# A nanobody against SpoVG, one side chain at a time

The target is SpoVG, a putative septation protein from Eubacteriales bacteria. The site is a long helical stretch and the loops and strands beside it, a surface that mixes hydrophobic patches with glutamines and many glutamates.

The target sequence: MNITDIRIRRIYQDTRLKALVSITVDNDLAVHDIKVIEGPERLFVAMPSRREESGTFRDIVHPITPEARQLLEGMILQKYEEHLALLEEEAEQEHRQS

The starting nanobody, 125 residues long: EVQLVESGGGVVQPGGSLRLSCAASGFTSKYYVDYWYRQAAGIERELIAAITSLGLTNYVDSVKGRFTISRDNSENTMYLQMNSLRAEDTGLYYCARLDLVLYRPGGRPTVKTSWGQGTLVTVSS

The predicted pose of the binder on its target:
Amino acid sequence: MNITDIRIRRIYQDTRLKALVSITVDNDLAVHDIKVIEGPERLFVAMPSRREESGTFRDIVHPITPEARQLLEGMILQKYEEHLALLEEEAEQEHRQS
Amino acid sequence: EVQLVESGGGVVQPGGSLRLSCAASGFTSKYYVDYWYRQAAGIERELIAAITSLGLTNYVDSVKGRFTISRDNSENTMYLQMNSLRAEDTGLYYCARLDLVLYRPGGRPTVKTSWGQGTLVTVSS
């Protein structure tokens, strides 16, 4: 499984939900509604899920091995960190000009 | 904080091999992912290989089957074995380590990536 593109769709403030993410797998399959979530000691990645009639949530796409989960989280969180760094740079530039 | 130092770059002919090393020192949590990136002149830095702390590897298509990422945990060193080198593999090769532990610069939650300074690989006839 190769993650071939990662896009940060939205950044959130003042909430445990930090980002909305889309990925492309093997240049062929898009996965939307992936979330970056703040946990107590780390960020983690929540896969898209659907509420079932029982009231529980079930992931509709997810990694099935711990290794695949770690790779997915690492690649998405790398992109998230890069995106935040870019936004901070842009904010500093606007402050100096305003 | 972790510090990364690459070595093993050089000049080789097409079809040749090189082995890059990335020595890590300092502190990292047990939750991390290691990467190799490369950058050719005039192009954005490209992720080419990853290895997780659990040992799963990932490669981009252009190097798959030719390059092998590995790690020796006893020496805290990551490697990139590059075989069947081509002219398009020429570039500056960086190792990077992403620590998955929460990092809050200025109060904003994120993660931290540490980068090496790079080692040059030139493939020319």

Residues are numbered sequentially along each chain, without an antibody numbering scheme. All structures and binding outcomes here are computational predictions, and none has been measured.

## Facing the target's helix

Does L98->D leave the target bound more firmly than the starting design does? No, the predicted hold is far weaker. In the starting design, L98 in the binder's CDR3 loop rests against target G74, L77 and Q78. Glycine has no side chain, so G74 leaves room on the helix for a hydrophobic partner. The aspartate variant yields no reliable model of the complex, but a likely problem is the cost of burying a charge there. Leucine stays.

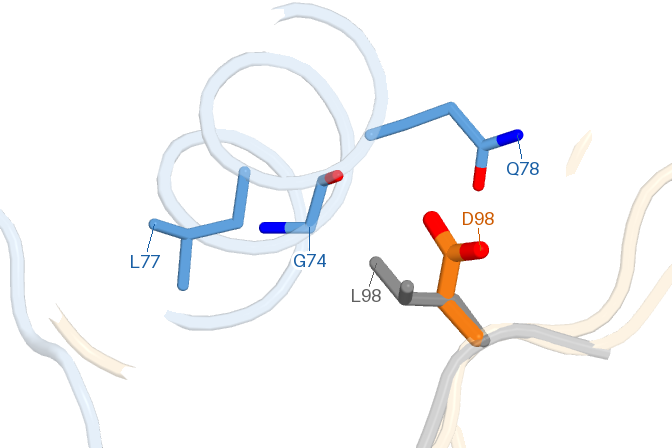
L98->D laid onto the earlier design's pose near target G74, L77 and Q78, with the old side chain gray, the new one orange and target residues blue. Dashes in these pictures mark polar contacts in a single prediction; the description keeps to bonds found in a majority of the models.

What does T52->N do to binding? It sharply weakens predicted binding. The binder's T52, in CDR2, hydrogen-bonds to target Q70 and fits against Q70 and L71. Asparagine can also form hydrogen bonds, but it lacks threonine's methyl group and holds its polar atoms farther out. That may spoil a close fit, though the variant cannot be placed on the target with enough certainty to tell. Threonine is kept.

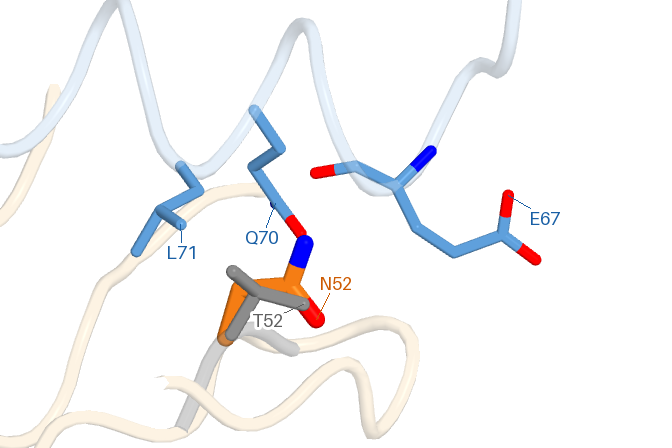
T52->N laid onto the earlier design's pose, with target E67, Q70 and L71.

What verdict describes the predicted effect of Y35->R? Decline, and a steep one. The binder's Y35, in CDR1, hydrogen-bonds to the backbone of target G74 and lies against Q78. With arginine, no convincing pose emerges. A flexible, charged chain probably cannot replace a rigid ring that both covers the helix and positions a hydroxyl, and the mutation is dropped.

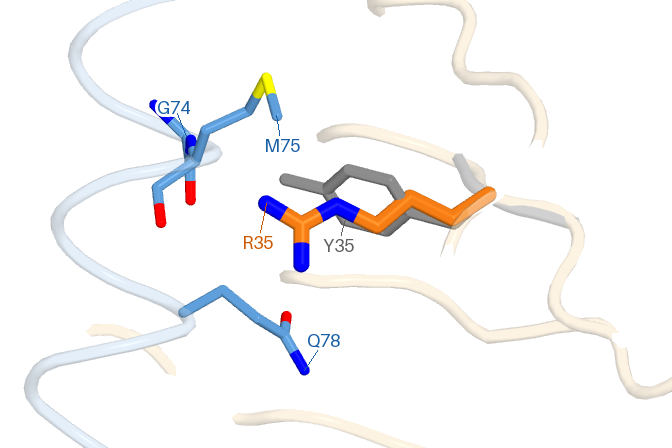
Y35->R laid onto the earlier design's pose, with target G74, M75 and Q78.

## Along the CDR3 loop

Say we put V101->G into the binder: gain, loss or no real change? A large predicted gain. V101 in CDR3 only grazes target E41 and R42, and glycine makes no lasting contact, so the interesting changes lie elsewhere. Binder Y37 now meets target Q78 and E82, and binder N58 reaches target M75. Meanwhile, binder L102 gives up its backbone hydrogen bond to target E41 and its contact with L43, and binder R108 leaves target L84.

Glycine permits backbone angles that valine resists, which may let the loop relax and the nanobody settle more closely. This variant becomes the best design so far.

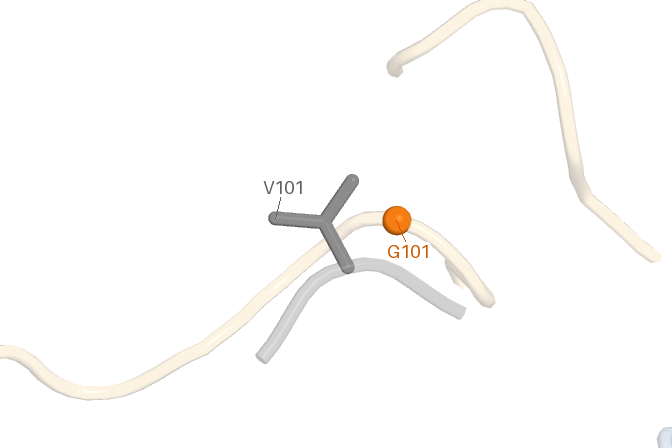
V101->G with the old binder laid onto the new pose and no target residue close enough to draw.

Would we expect P109->Y to bind less well than the best design so far? Yes, weaker binding is predicted. The binder's P109, in CDR3, sits against target E38, E41 and R42, whereas tyrosine finds no steady partner despite its size. Proline's compact ring probably supplies both a contact surface and a useful backbone constraint, and it stays.

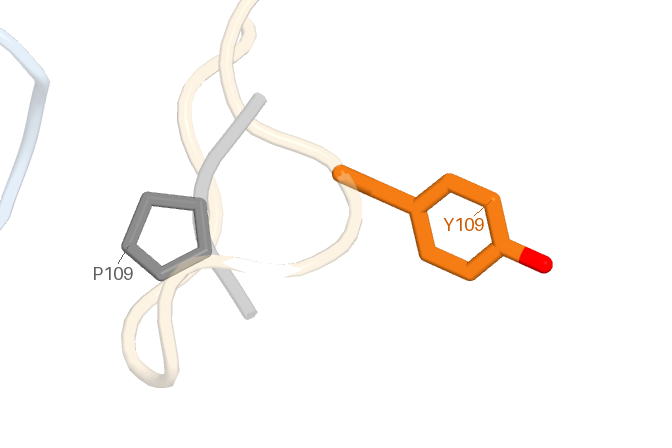
P109->Y with the old binder laid onto the new pose and no target residue near enough to show.

## The helix and its flanks

Does L54->F give a firmer grip on the target? No, the predicted grip is about the same. The binder's L54, in CDR2, touches target P66, E67 and Q70, and its backbone hydrogen-bonds to Q70. Phenylalanine keeps the packing against E67 and Q70 but loses the rest. Its broader surface may make up the difference, but leucine is retained.

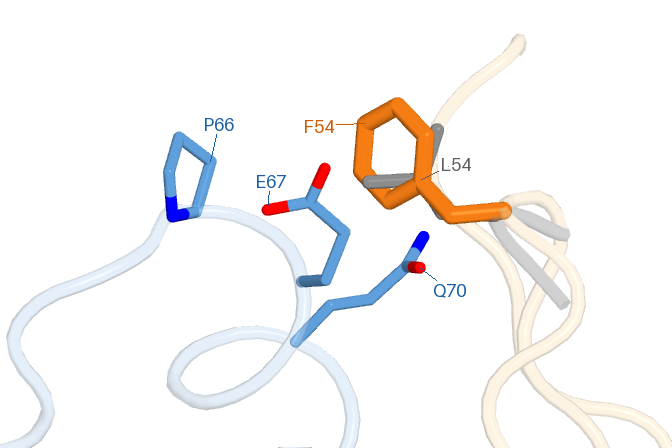
L54->F beside target P66, E67 and Q70.

How does Y35->Q affect binding? It greatly weakens it in the prediction. Glutamine at this CDR1 position hydrogen-bonds to target Q78, replacing tyrosine's packing there and its bond to the G74 backbone. Other contacts go too: binder Y37 with target E82, binder L47 with target M75, and the hydrogen bond from binder T52 to target Q70. The ring seems to help seat the whole binding face, so Y35 remains.

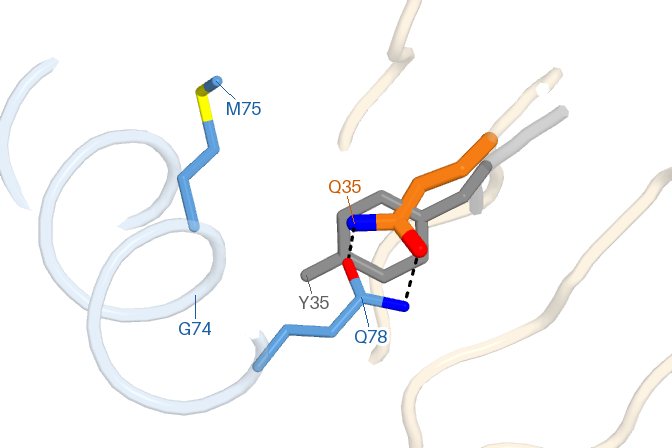
Y35->Q beside target G74, M75 and Q78.

What change is predicted for K112->H? None, or close to it. The binder's K112, in CDR3, only brushes target E81, and histidine has no consistent contact. Binder L98 also loses its packing against target L77 and Q78, without an evident penalty. Position 112 appears to contribute little directly, and the lysine is left in place.

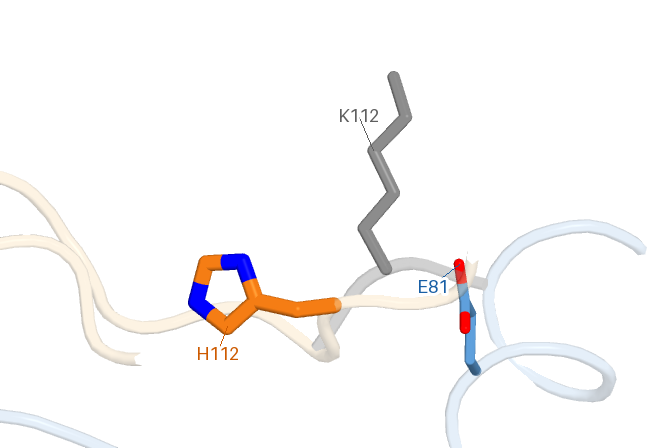
K112->H beside target E81.

Suppose we make V33->L: does binding gain, lose or hold? It loses heavily, according to the prediction. V33 in CDR1 sits just within reach of target Q70 and G74. Leucine makes fuller contact with Q70, while binder Y37 parts from target E82. These changes hardly explain so large a drop, although extra bulk could be nudging the binder out of position. Valine stays.

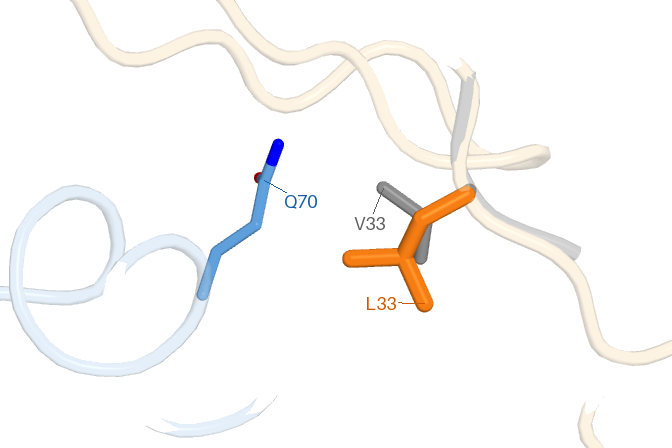
V33->L near target Q70, with the old binder laid onto the new pose.

Should we expect L98->I to bind less well than the best design so far? Yes, much weaker binding is expected. Isoleucine at this CDR3 position still touches target L77 and Q78 but misses G74, and binder L54 loses its packing against target Q70. Isoleucine has the same atoms as leucine but branches closer to the backbone. Together with the aspartate result, this suggests that the spot needs leucine's shape as well as its hydrophobicity, and L98 is kept.

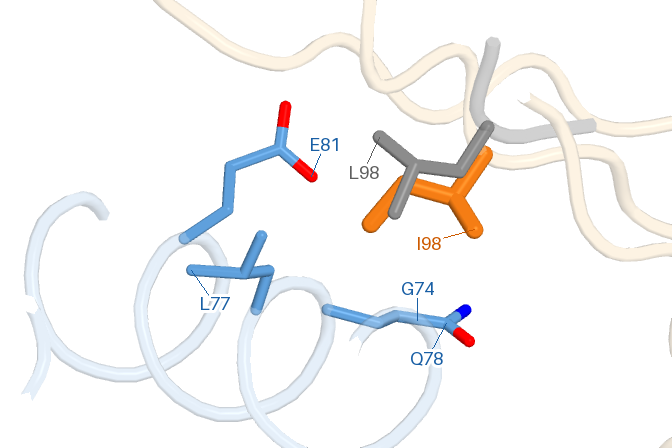
L98->I beside target G74, L77, Q78 and E81.

What happens to binding with R108->K? Nothing notable, as predicted binding holds steady. The binder's R108, in CDR3, lies near another positive charge, target K18. Lysine avoids that close approach but only skims target E38. Neither side chain appears to be an anchor, and the mutation is not carried forward.

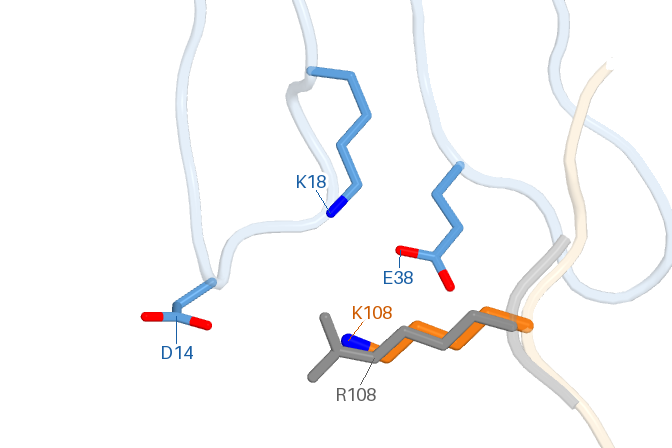
R108->K with target D14, K18 and E38.

Is the target held more firmly after L54->H? No, about as firmly in the prediction. Histidine at this CDR2 position touches target E67 and hydrogen-bonds to Q70, giving up leucine's backbone bond and its packing against P66 and Q70.

The neighbors rearrange as well. Target Q70 gains a backbone hydrogen bond from binder Y32 and contact with binder V33, but loses bonds to binder T52 and the S53 backbone. Binder Y37 also slips off target Q78. These exchanges may roughly cancel, and L54 stays.

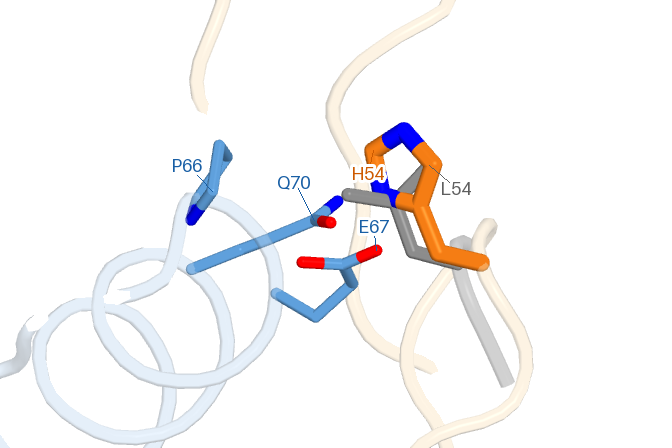
L54->H beside target P66, E67 and Q70.

Which word sums up the prediction for Y35->E? Decline, by a wide margin. Glutamate has no ring to lay against target Q78 and, when charged, cannot donate a hydrogen bond to the G74 backbone. The variant has no dependable pose, so this explanation is an inference, but it agrees with the arginine and glutamine results. CDR1 keeps its Y35.

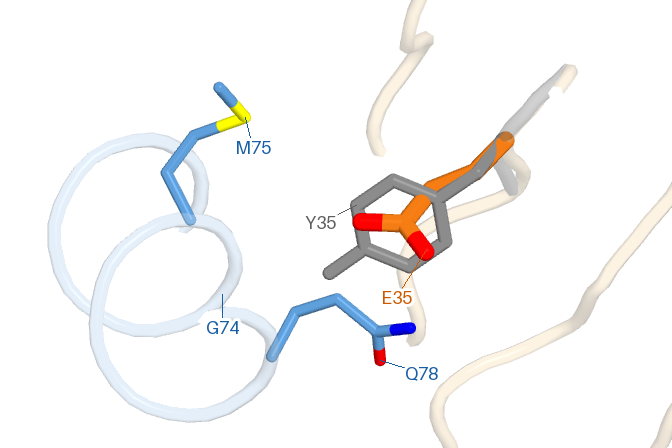
Y35->E laid onto the earlier design's pose, with target G74, M75 and Q78.

## The rim of the site

Say we introduce Y103->R: gain, loss or no real change? A predicted gain. The binder's Y103, in CDR3, leans on target E41. Arginine preserves that contact and adds a salt bridge to the same glutamate. It also comes near the positive target R42, but the attraction apparently outweighs the repulsion. Y103->R joins V101->G in the best design so far.

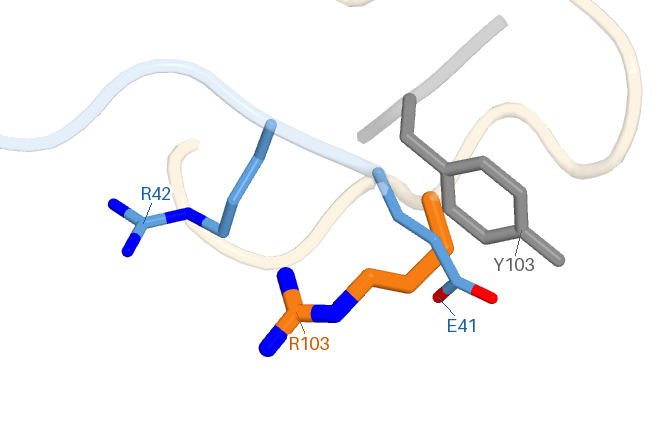
Y103->R beside target E41 and R42.

Would one anticipate weaker binding from T110->W? Yes, the modelled binding is weaker. T110 in CDR3 scarcely reaches target L43, while tryptophan settles against target L84. However, binder Y37 loses contact with target Q78, and binder S53 loses its backbone hydrogen bond to target Q70. Accommodating a large ring at the edge may disturb the center, and threonine is retained.

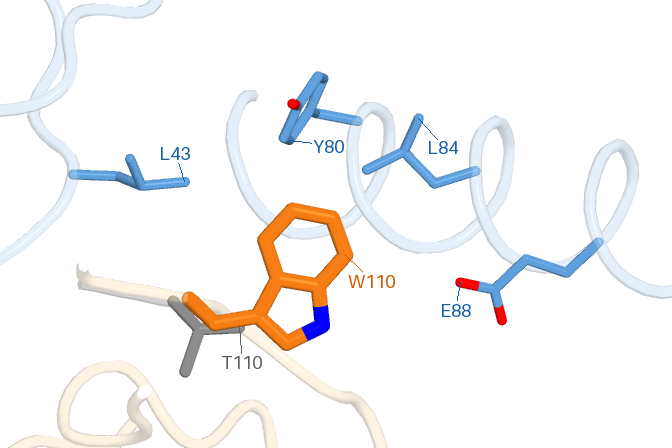
T110->W with target L43, Y80, L84 and E88.

Does Y31->D hold the target more firmly than the best design so far? Yes, firmer binding is predicted. Y31 in CDR1 makes only glancing contact with target Q70, whereas aspartate hydrogen-bonds to Q70 and forms a salt bridge with target R69. Elsewhere, binder L56 gains contact with target A68 and binder N58 loses target M75. A short acidic side chain seems well matched to this polar, positive spot, and the mutation is kept.

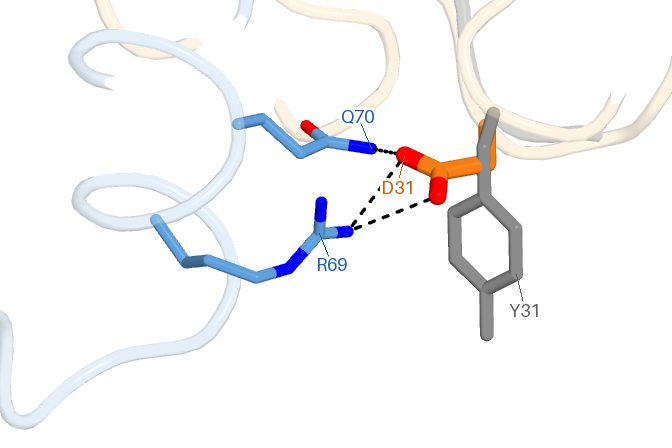
Y31->D beside target R69 and Q70.

## The whole interface

The best design overall carries Y31->D/V101->G/Y103->R. It is predicted to bind far better than the starting design, and its interface is modelled with confidence.

Its sequence: EVQLVESGGGVVQPGGSLRLSCAASGFTSKDYVDYWYRQAAGIERELIAAITSLGLTNYVDSVKGRFTISRDNSENTMYLQMNSLRAEDTGLYYCARLDLGLRRPGGRPTVKTSWGQGTLVTVSS

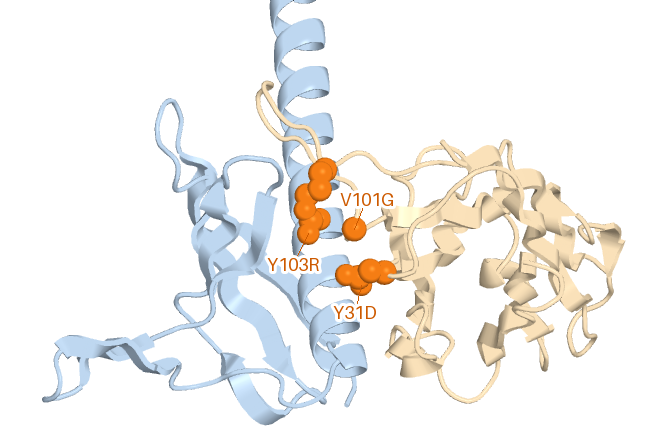
The final complex, with the target pale blue, the binder pale orange and the side chains that differ from the start shown as orange spheres.

The predictions favor a close fit along the target's helix from Q70 to Q78. On the binder, that means tyrosine at 35 to reach the backbone of target G74, leucine at 98 to cover that glycine, threonine at 52 against target Q70 and L71, and a compact valine at 33. Every replacement tried at these positions carries a large predicted cost.

In the binder's CDR3, the predictions favor flexible glycine at 101 and rigid proline at 109. At the rim they favor complementary charges, with binder D31 beside target R69 and binder R103 beside target E41. The latter pair still touches in the final model but no longer shows a salt bridge, so that bond is less certain. Binder positions 54, 108 and 112 tolerate the substitutions tried, with no clear benefit.

The changes to avoid, on these predictions, are new charges facing target G74, altered side-chain shapes in the closely fitted center, and bulky aromatic rings at binder positions 109 and 110.